# Designing a minibinder against a UspA domain

The target is a UspA domain-containing protein from Pseudomonadota.

Target sequence: MYSRIGVPVDLAHTDTLEKAIESAAVLARAFAAPIELVAVTSPSPSEVARDPHAFGEKLAAYAAELSRRHGVRFTAHARVCDDPTVALDRTLFEAFHELGVDLLVVASHVPGVREYVFSSNAGWLASHTDLSVLVVR

Starting binder: SNEELGVETESLSVKRVNGRPVLVVRFRMKKSGMEYVLYHLISEEVAKNPSKMRIEFRRKERYVAVFVRSPEGEKLLALLPLND

Predicted structure:
């Protein structure tokens, strides 16, 4: 059975996450497992937040809203990446591994999601954990 | 039966990612049109005889339970909403 569910979050486009979040909430309830939201930001200002601290506060507010809405525990985990164009997938995998996630629920079709799971770093993830991935379209 | 549950299995395959065998199941909920792809690591022993694996769908209240059955036993992989 799954013990801990991970969901990668794009705070700039939370409307695209709805189906994946709903699916994760169903699974979390069935397995009595918490949901770990991971979102990655840079040190530079963005449309989402001026700095990583403000980014983390927004992710925590999102997690709290989802927890109330779905009746399961969502916990926020913001990570900072100096150059997301080259290290986004590694930063996500390291965070989910540190959190002990055994099921990823991802919003996406094949290209971007496959890079998070089955990129050149996917062998690293497969060698460290027994991980399942559910892609929700 | 899968027809009663409104679930359509589009494909079932085993592929290798960095040498590790991964079960890949693509399926669709007929009424909602929701599409899912499940990736699950399997043992080398199970991967040697993929014809001995079956994906089973069972109703559990408002959900479809997704199981894999192999000679190593039965494992629940997912619960999916039945969107009527």
């Amino acid at each position: 059975m799954y013990s801990r569910i991970g969901v990668p979050v794009d705070l700039a486009h939370t409307d695209t996450l709805e189906k994946a979040i709903e699916s994760a909430a169903v699974l979390a309830r069935a397995f009595a497992a918490p949901i770990e939201l991971v979102a990655v930001t840079s040190p530079s200002p963005s449309e989402v937040a001026r700095d990583p601290h403000a980014f983390g506060e927004k992710l925590a507010a999102y997690a709290a809203e989802l927890s109330r809405r779905h009746g399961v525990r969502f916990t926020a985990h913001a990570r900072v990446c100096d150059d997301p164009t080259v290290a986004l997938d590694r930063t996500l995998f390291e965070a989910f591994h540190e959190l002990g996630v055994d099921l990823l629920v991802v919003a996406s079709h094949v290209p971007g999601v496959r890079e998070y799971v089955f990129s050149s770093n996917a062998g690293w993830l497969a060698s460290h954990t027994d991980l399942s991935v559910l892609v929700v379209r | 039966s899968n027809e009663e549950l409104g679930v359509e299995t589009e494909s079932l395959s085993v592929k290798r990612v960095n040498g590790r065998p991964v079960l890949v199941v693509r399926f669709r909920m007929k009424k909602s049109g929701m599409e899912y792809v499940l990736y699950h690591l399997i043992s080398e022993e199970v991967a040697k005889n993929p014809s001995k694996m079956r994906i089973e769908f069972r109703r559990k209240e408002r959900y479809v339970a997704v199981f894999v059955r192999s000679p190593e036993g039965e494992k629940l992989l997912a619960l999916l909403p039945l969107n009527d």

Every structure and outcome here is a computer prediction about the interface, and none is a laboratory measurement.

## The paired strands and their neighbours

Q: In the starting binder, Arg20 rests against target Ala126. Binder Tyr39, on the third strand, lies against target Phe118, Val133 and Val135, and its backbone hydrogen-bonds to that of Val133. What happens with Arg20His and Tyr39Glu?

A: The variant is inferior by the score, so the start remains the incumbent, the best design so far. No reliable binding arrangement is predicted. Replacing an aromatic ring with a charge beside nonpolar residues is a likely cost, though His20 may contribute.

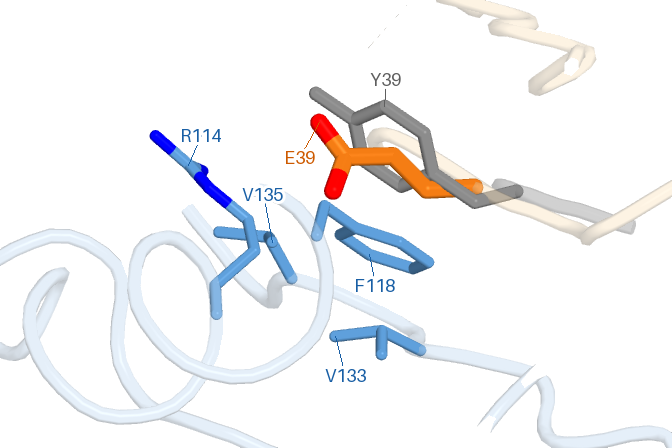
Tyr39Glu is shown with the old side chain in gray, the new in orange, and target Arg114, Phe118, Val133 and Val135 in blue. The close-ups each come from a single predicted structure, whose polar contacts are dashed; the text goes by what most predictions agree on, which may be fewer bonds.

Q: Suppose Tyr39Glu comes instead with Leu76Ile, which alters a sixth-strand residue touching target Phe31. How does that pair fare?

A: It too is inferior by the score, and its placement is uncertain. Leucine to isoleucine is a modest change, so suspicion falls on the glutamate common to both trials.

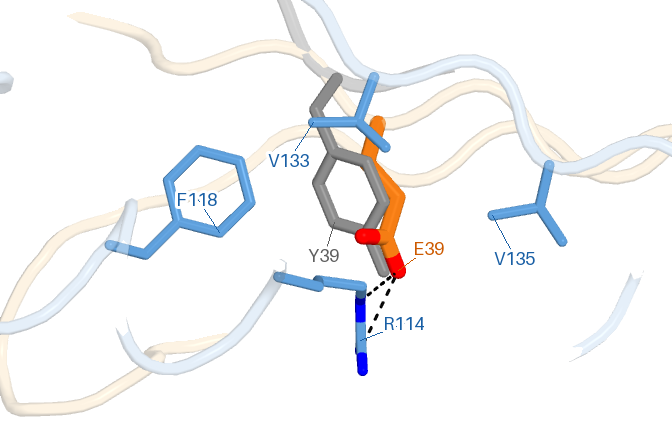
Tyr39Glu appears beside target Arg114, Phe118, Val133 and Val135.

Q: What about the opposite charge on that patch, Tyr39Lys, along with Leu38Ile next door, where the leucine contacts target Leu134?

A: By the score, this is far inferior, with no dependable docking. The nonpolar patch probably suits lysine no better than glutamate, and isoleucine's different branching may add to the trouble.

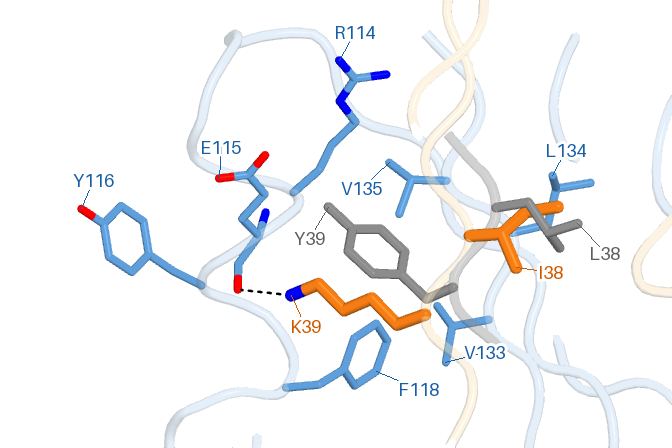
Tyr39Lys and Leu38Ile are drawn with target residues including Phe118, Val133, Leu134 and Val135.

Q: Binder Leu77, in a loop, makes a backbone hydrogen bond with target Tyr2. What if Leu77Val accompanies Tyr39Lys?

A: The result is inferior by the score, and again cannot be placed with confidence. A charge at position 39 has now lost with several different partners, which suggests that the tyrosine matters, although no trial changes it alone.

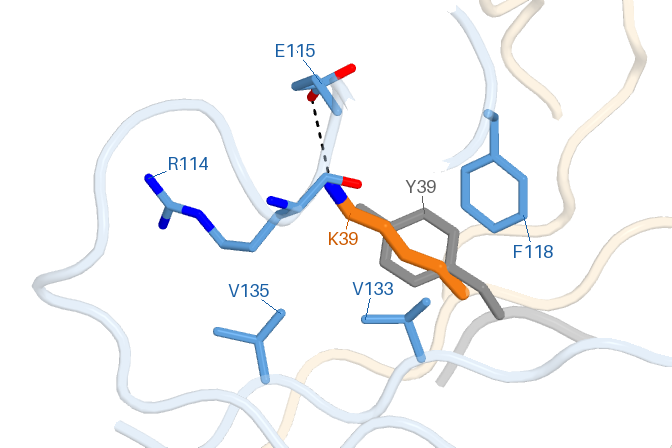
Tyr39Lys is seen near target Arg114, Glu115, Phe118, Val133 and Val135.

Q: Binder Val17, on the first strand, touches target Phe118, while Met34, on the third, lies along target Lys19. What do Val17Lys and Met34Lys do?

A: They make the design inferior by the score, and no clear complex emerges. One lysine may disturb the nonpolar packing around Phe118, and the other may be repelled by Lys19.

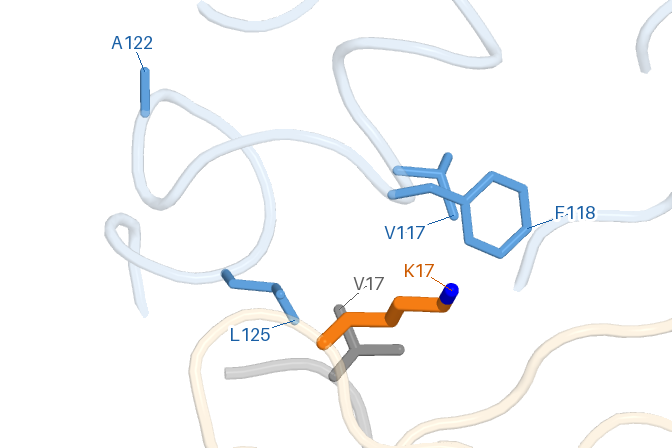
Val17Lys is shown with target Val117, Phe118, Ala122 and Leu125.

Q: On the binder's third strand, Tyr36 covers target Leu134 and Val136, while loop residue Ala78 just grazes target Leu27. How do Tyr36Leu and Ala78Glu compare?

A: This pair is inferior to the incumbent by the score, leaving the binder's position unresolved. Leucine is nonpolar but may not replace the ring's broad surface, and the glutamate would bring a charge near Leu27.

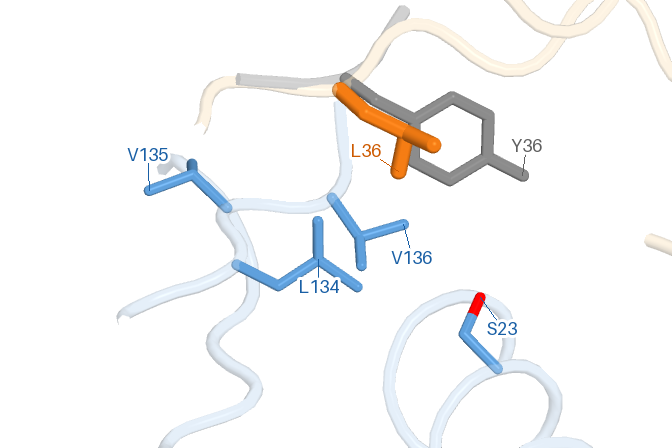
Tyr36Leu appears with target Ser23, Leu134, Val135 and Val136.

Q: Val17Glu and Tyr36Glu place acids where the binder meets target Phe118, Leu134 and Val136. What would you expect?

A: The design comes out far inferior by the score, without a trustworthy arrangement. Burying a carboxylate means stripping away its water, and these nonpolar side chains probably offer nothing in return.

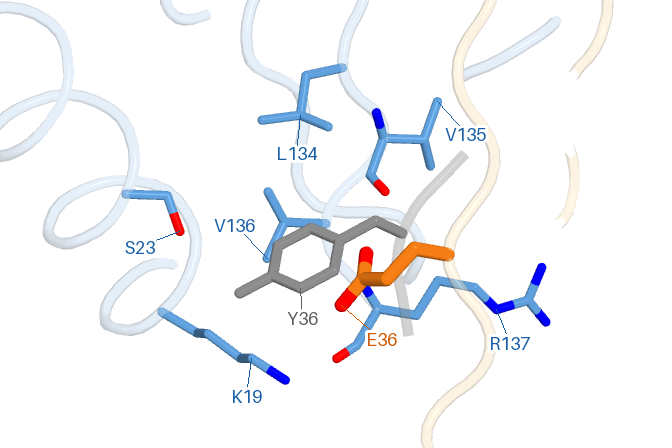
Tyr36Glu is drawn among target residues including Lys19, Ser23, Leu134 and Val136.

Q: Valine generally suits strands. What follows from Tyr36Val, facing target Leu134 and Val136, together with Tyr63Val, where the fifth-strand tyrosine leans on target Val26?

A: By the score the variant is far inferior, and its docking is uncertain. Valine may be too short to reach the surfaces those rings cover. The starting design is still the incumbent.

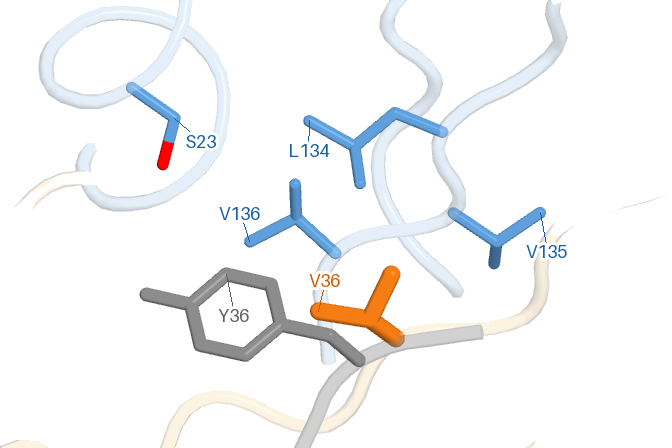
Tyr36Val is shown beside target Ser23, Leu134, Val135 and Val136.

## Position 41 and the binder's tail

Q: Binder Leu41, on the third strand, only brushes target Thr129 and Leu131, much as Ala78 brushes target Leu27. What comes of Leu41Phe with Ala78Pro?

A: This design is superior by the score and becomes the incumbent, carrying both mutations forward. Phe41 settles against target Leu125 and Thr129, while Pro78 lightly touches target Met1 and Tyr2. Binder Tyr36 gains a hydrogen bond to target Ser23, although binder Tyr63, Leu76 and Leu79 lose their contacts with target Val26, Phe31 and Ala30, respectively. The larger ring may fill spare room, or proline may steady the loop; the trial cannot separate them.

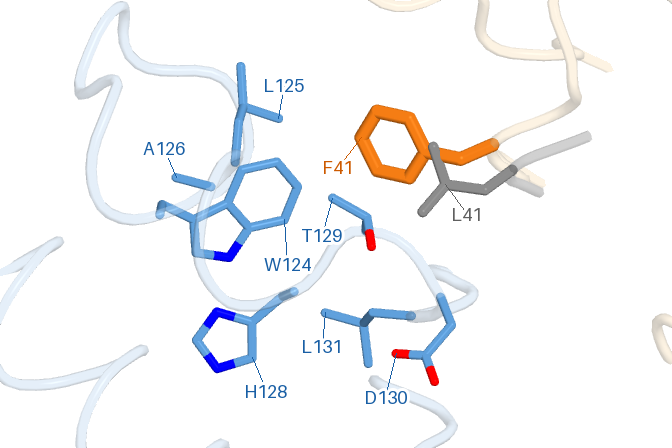
Leu41Phe appears with target residues including Leu125, Ala126, Thr129 and Leu131.

Q: In this incumbent, second-strand Arg20 skims target Leu125 and Thr129, and Asn83, in the tail, rests on target Val26. How do Arg20Ile and Asn83Trp fare?

A: They are far inferior by the score, and the binder has no convincing placement. Extra nonpolar surface is apparently not enough: isoleucine gives up arginine's reach and polar tip, and tryptophan may be too bulky for its site.

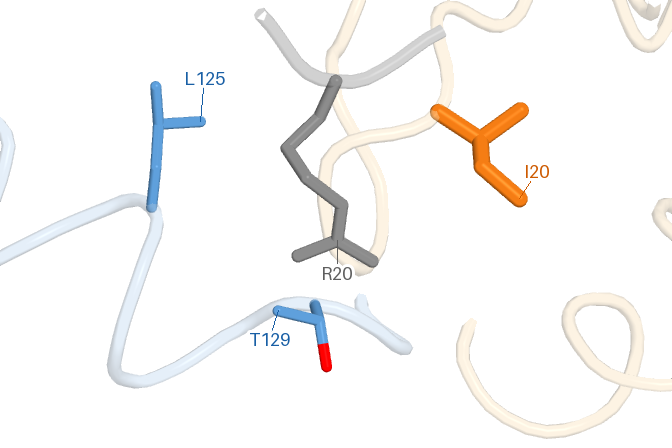
Arg20Ile is shown near target Leu125 and Thr129, with the variant laid onto the earlier design's pose.

Q: Binder Pro78 has only a light hold on target Met1 and Tyr2, and Leu82 makes no lasting target contact. What about Pro78Tyr with Leu82Met?

A: The outcome is far inferior by the score, with no reliable complex to inspect. Since the proline touches so little, its value may lie in restricting the backbone, though an effect of Met82 cannot be excluded.

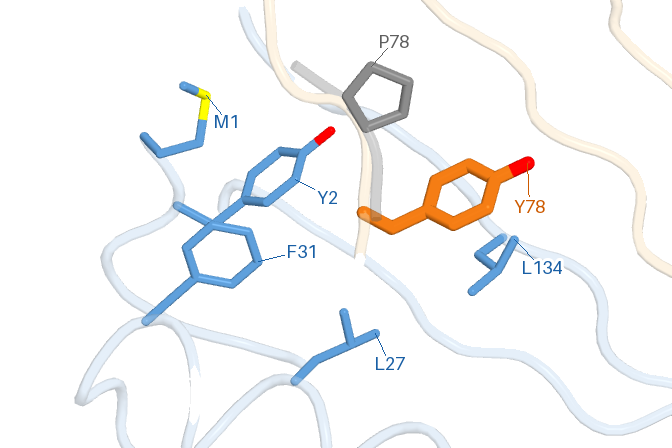
Pro78Tyr is drawn with target Met1, Tyr2, Leu27, Phe31 and Leu134.

Q: Binder Leu76 now has no consistent partner, and Leu79 only grazes target Met1, Tyr2, Leu27, Phe31 and Leu134. What happens when Leu76Pro and Leu79Pro join the proline at 78?

A: By the score the design is far superior, and both mutations enter the incumbent. Pro79 nestles against target Tyr2, Leu27 and Phe31, and binder Pro78 gains contact with target Leu103. Pro76 still has no steady contact. The prolines plausibly hold this stretch in a shape that presents their nonpolar rings to a nonpolar surface.

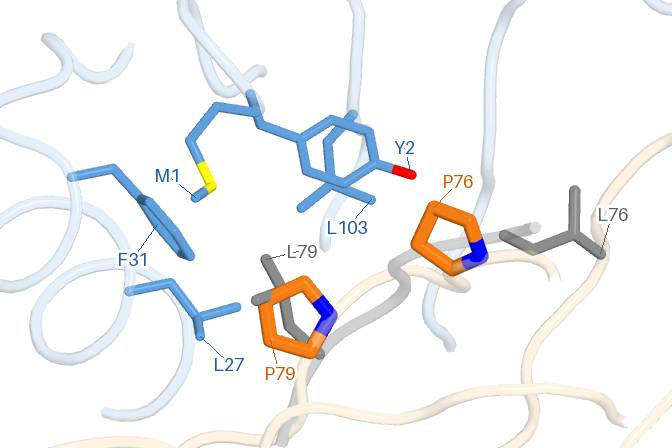
Leu79Pro and Leu76Pro appear with target Met1, Tyr2, Leu27, Phe31 and Leu103.

## The patch around target Phe118

Q: Binder Tyr39 now contacts target Val117, Phe118, Val133 and Val135, while Pro78 sits against target Tyr2 and Leu103. What do the larger side chains of Tyr39Trp and Pro78Ile bring?

A: A design far inferior by the score. Trp39 keeps the backbone bond to Val133 but packs only against Phe118. Ile78 meets target Leu103, Ser132 and Leu134, and binder Leu77 regains its backbone bond with target Tyr2. However, binder Leu38 loses target Leu134, and binder His40 loses its hydrogen bond to target Ser132. The added bulk may unsettle the fit along the paired strands.

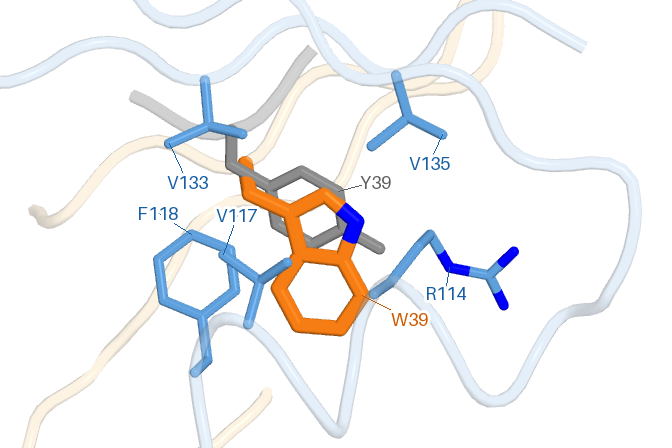
Tyr39Trp is shown with target Arg114, Val117, Phe118, Val133 and Val135.

Q: Binder Val17 now scarcely reaches target Ser127, while Tyr39 covers its nonpolar patch. How does this incumbent respond to Val17His and Tyr39Lys?

A: The variant is far inferior by the score. Both new residues touch target Phe118, and Lys39 keeps the backbone bond while forming a salt bridge with target Glu115. Binder Val37 gains packing against target Val135, but position 39 no longer covers the valines, and binder Leu38 and Phe41 lose target Leu134 and Ala126. The salt bridge seemingly cannot repay the lost packing.

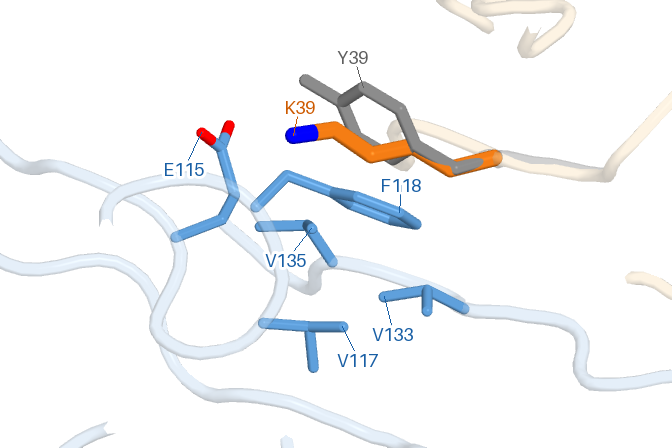
Tyr39Lys is seen beside target Glu115, Val117, Phe118, Val133 and Val135.

## Along the target helix

Q: Binder Met34 lies against target Lys19, and Pro81, in the tail, against Ser23, Val26 and Leu27 of the same target helix. What is the effect of Met34Thr and Pro81His?

A: By the score, the pair is far inferior. Thr34 only skims target Lys19 and Val136, and His81 retains just Val26. Binder Pro76 picks up target Met1, but binder Tyr36, Tyr63 and Pro79 lose their links to target Ser23, Phe31 and Tyr2, respectively. Threonine may be too short, and histidine may fit the helix less snugly than compact proline.

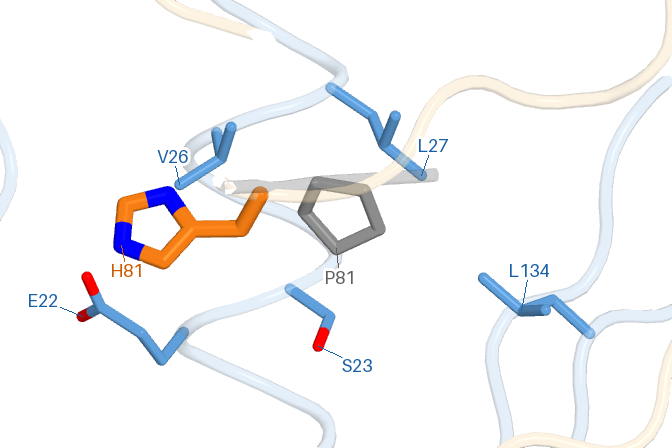
Pro81His is drawn with target Glu22, Ser23, Val26, Leu27 and Leu134.

Q: Lys48, in the binder's helix, has no regular target contact, while loop residue Arg62 sits close to target Arg29. Where do Lys48Arg and Arg62Trp lead?

A: The new design is superior by the score and takes over as incumbent with both mutations. Arg48 likewise lacks a steady contact, and Trp62 lightly brushes target Val26 and Ala30. With so little new packing, relief of repulsion between positive charges is a reasonable explanation, though neither mutation is tested alone.

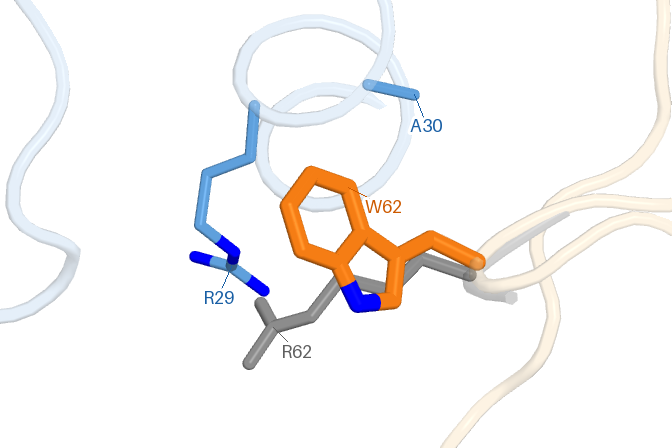
Arg62Trp appears next to target Arg29 and Ala30.

## The third strand and the target's amino terminus

Q: Binder Tyr39 lies over target Val117, Phe118 and Val135, and His40 hydrogen-bonds to target Ser132. What happens with Tyr39Met and His40Tyr?

A: This trial ends far inferior by the score. Met39 keeps the backbone bond to target Val133 and touches target Arg114 and Phe118, but misses the valines, while Tyr40 merely grazes Ser132. Binder Phe41 and Pro78 also lose target Ala126 and Tyr2. A flexible chain probably substitutes poorly for the ring, and the lost hydrogen bond may add to the cost.

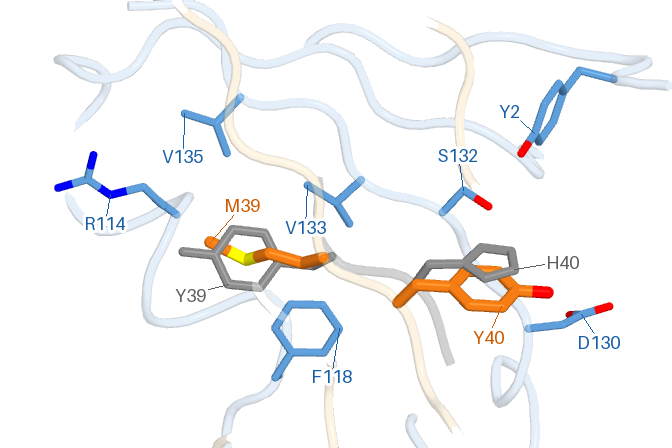
Tyr39Met and His40Tyr are shown with target residues including Arg114, Phe118, Ser132 and Val133.

Q: Binder Pro76 now rests on target Met1, and Leu77 faintly touches target Met1 and Tyr2. What if Pro76Leu restores the original residue, alongside Leu77Phe?

A: By the score, the result is far inferior. Leu76 still meets Met1 and Phe77 still brushes Tyr2, so the contacts do not explain the drop. Losing proline's backbone restraint is one possibility.

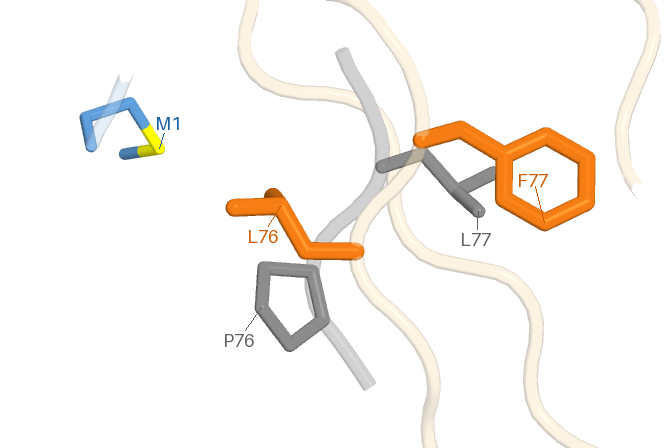
Pro76Leu and Leu77Phe are drawn beside target Met1.

Q: Binder Leu77 skims target Met1 and Tyr2, while Pro79 sits against target Tyr2, Leu27 and Phe31. How do Leu77Tyr and Pro79Lys compare?

A: They leave the design far inferior by the score, and the binder shifts on the target. Tyr77 has no stable contact, and Lys79 only just reaches Met1. Binder Phe41 trades target Ala126 for Leu125, and binder Tyr63 leaves target Ala30 and Phe31. A flexible, charged lysine is probably ill suited to the nonpolar site that proline occupies.

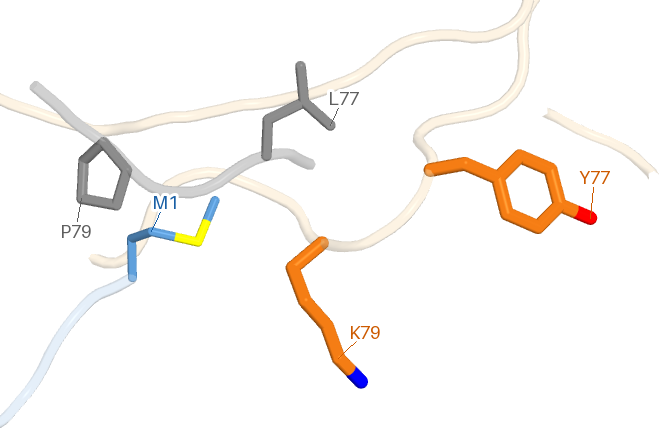
Pro79Lys and Leu77Tyr appear near target Met1, with the old binder laid onto the new pose.

## What this target wants from a binder

The best design overall carries Leu41Phe, Lys48Arg, Arg62Trp, Leu76Pro, Ala78Pro and Leu79Pro. It is far superior to the start by the score, and its interface is predicted with confidence.

Final binder: SNEELGVETESLSVKRVNGRPVLVVRFRMKKSGMEYVLYHFISEEVARNPSKMRIEFRRKEWYVAVFVRSPEGEKPLPPLPLND

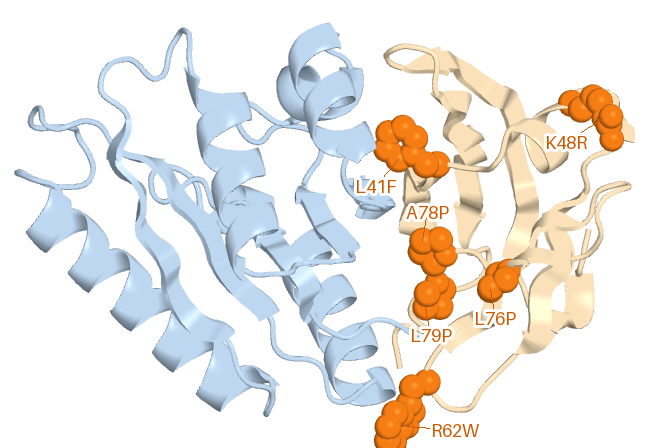
The whole final complex shows the target in pale blue and the binder in pale orange, with side chains that differ from the start as orange spheres.

The predictions favor a binder strand that pairs with the target's last strand, joining the backbones of binder Glu35, Val37 and Tyr39 to target Arg137, Val135 and Val133. They favor tyrosine at binder position 39, covering target Val117, Phe118 and Val135, and at 36, covering target Leu134 and Val136 while hydrogen-bonding to Ser23. Nearby, binder Leu38 and Phe41 supply nonpolar contact with target Leu134 and Ala126. Polar links run from binder His40 to target Ser132, and from binder Arg20 to target Ser127 and Asp130.

Against the target's helix and amino terminus, the predictions favor compact, rigid prolines at binder positions 76, 78, 79 and 81. These are supported by binder Tyr63 on target Ala30 and Phe31, binder Met34 along target Lys19, and an uncharged residue at 62 near target Arg29.

They disfavor charges at binder positions 17, 36, 39 and 79, smaller side chains at 36, and replacement of those prolines. Even tryptophan and methionine at 39 appear only in inferior designs. Because every trial pairs its mutations, these preferences for single positions are inferences, best supported where different pairs point the same way.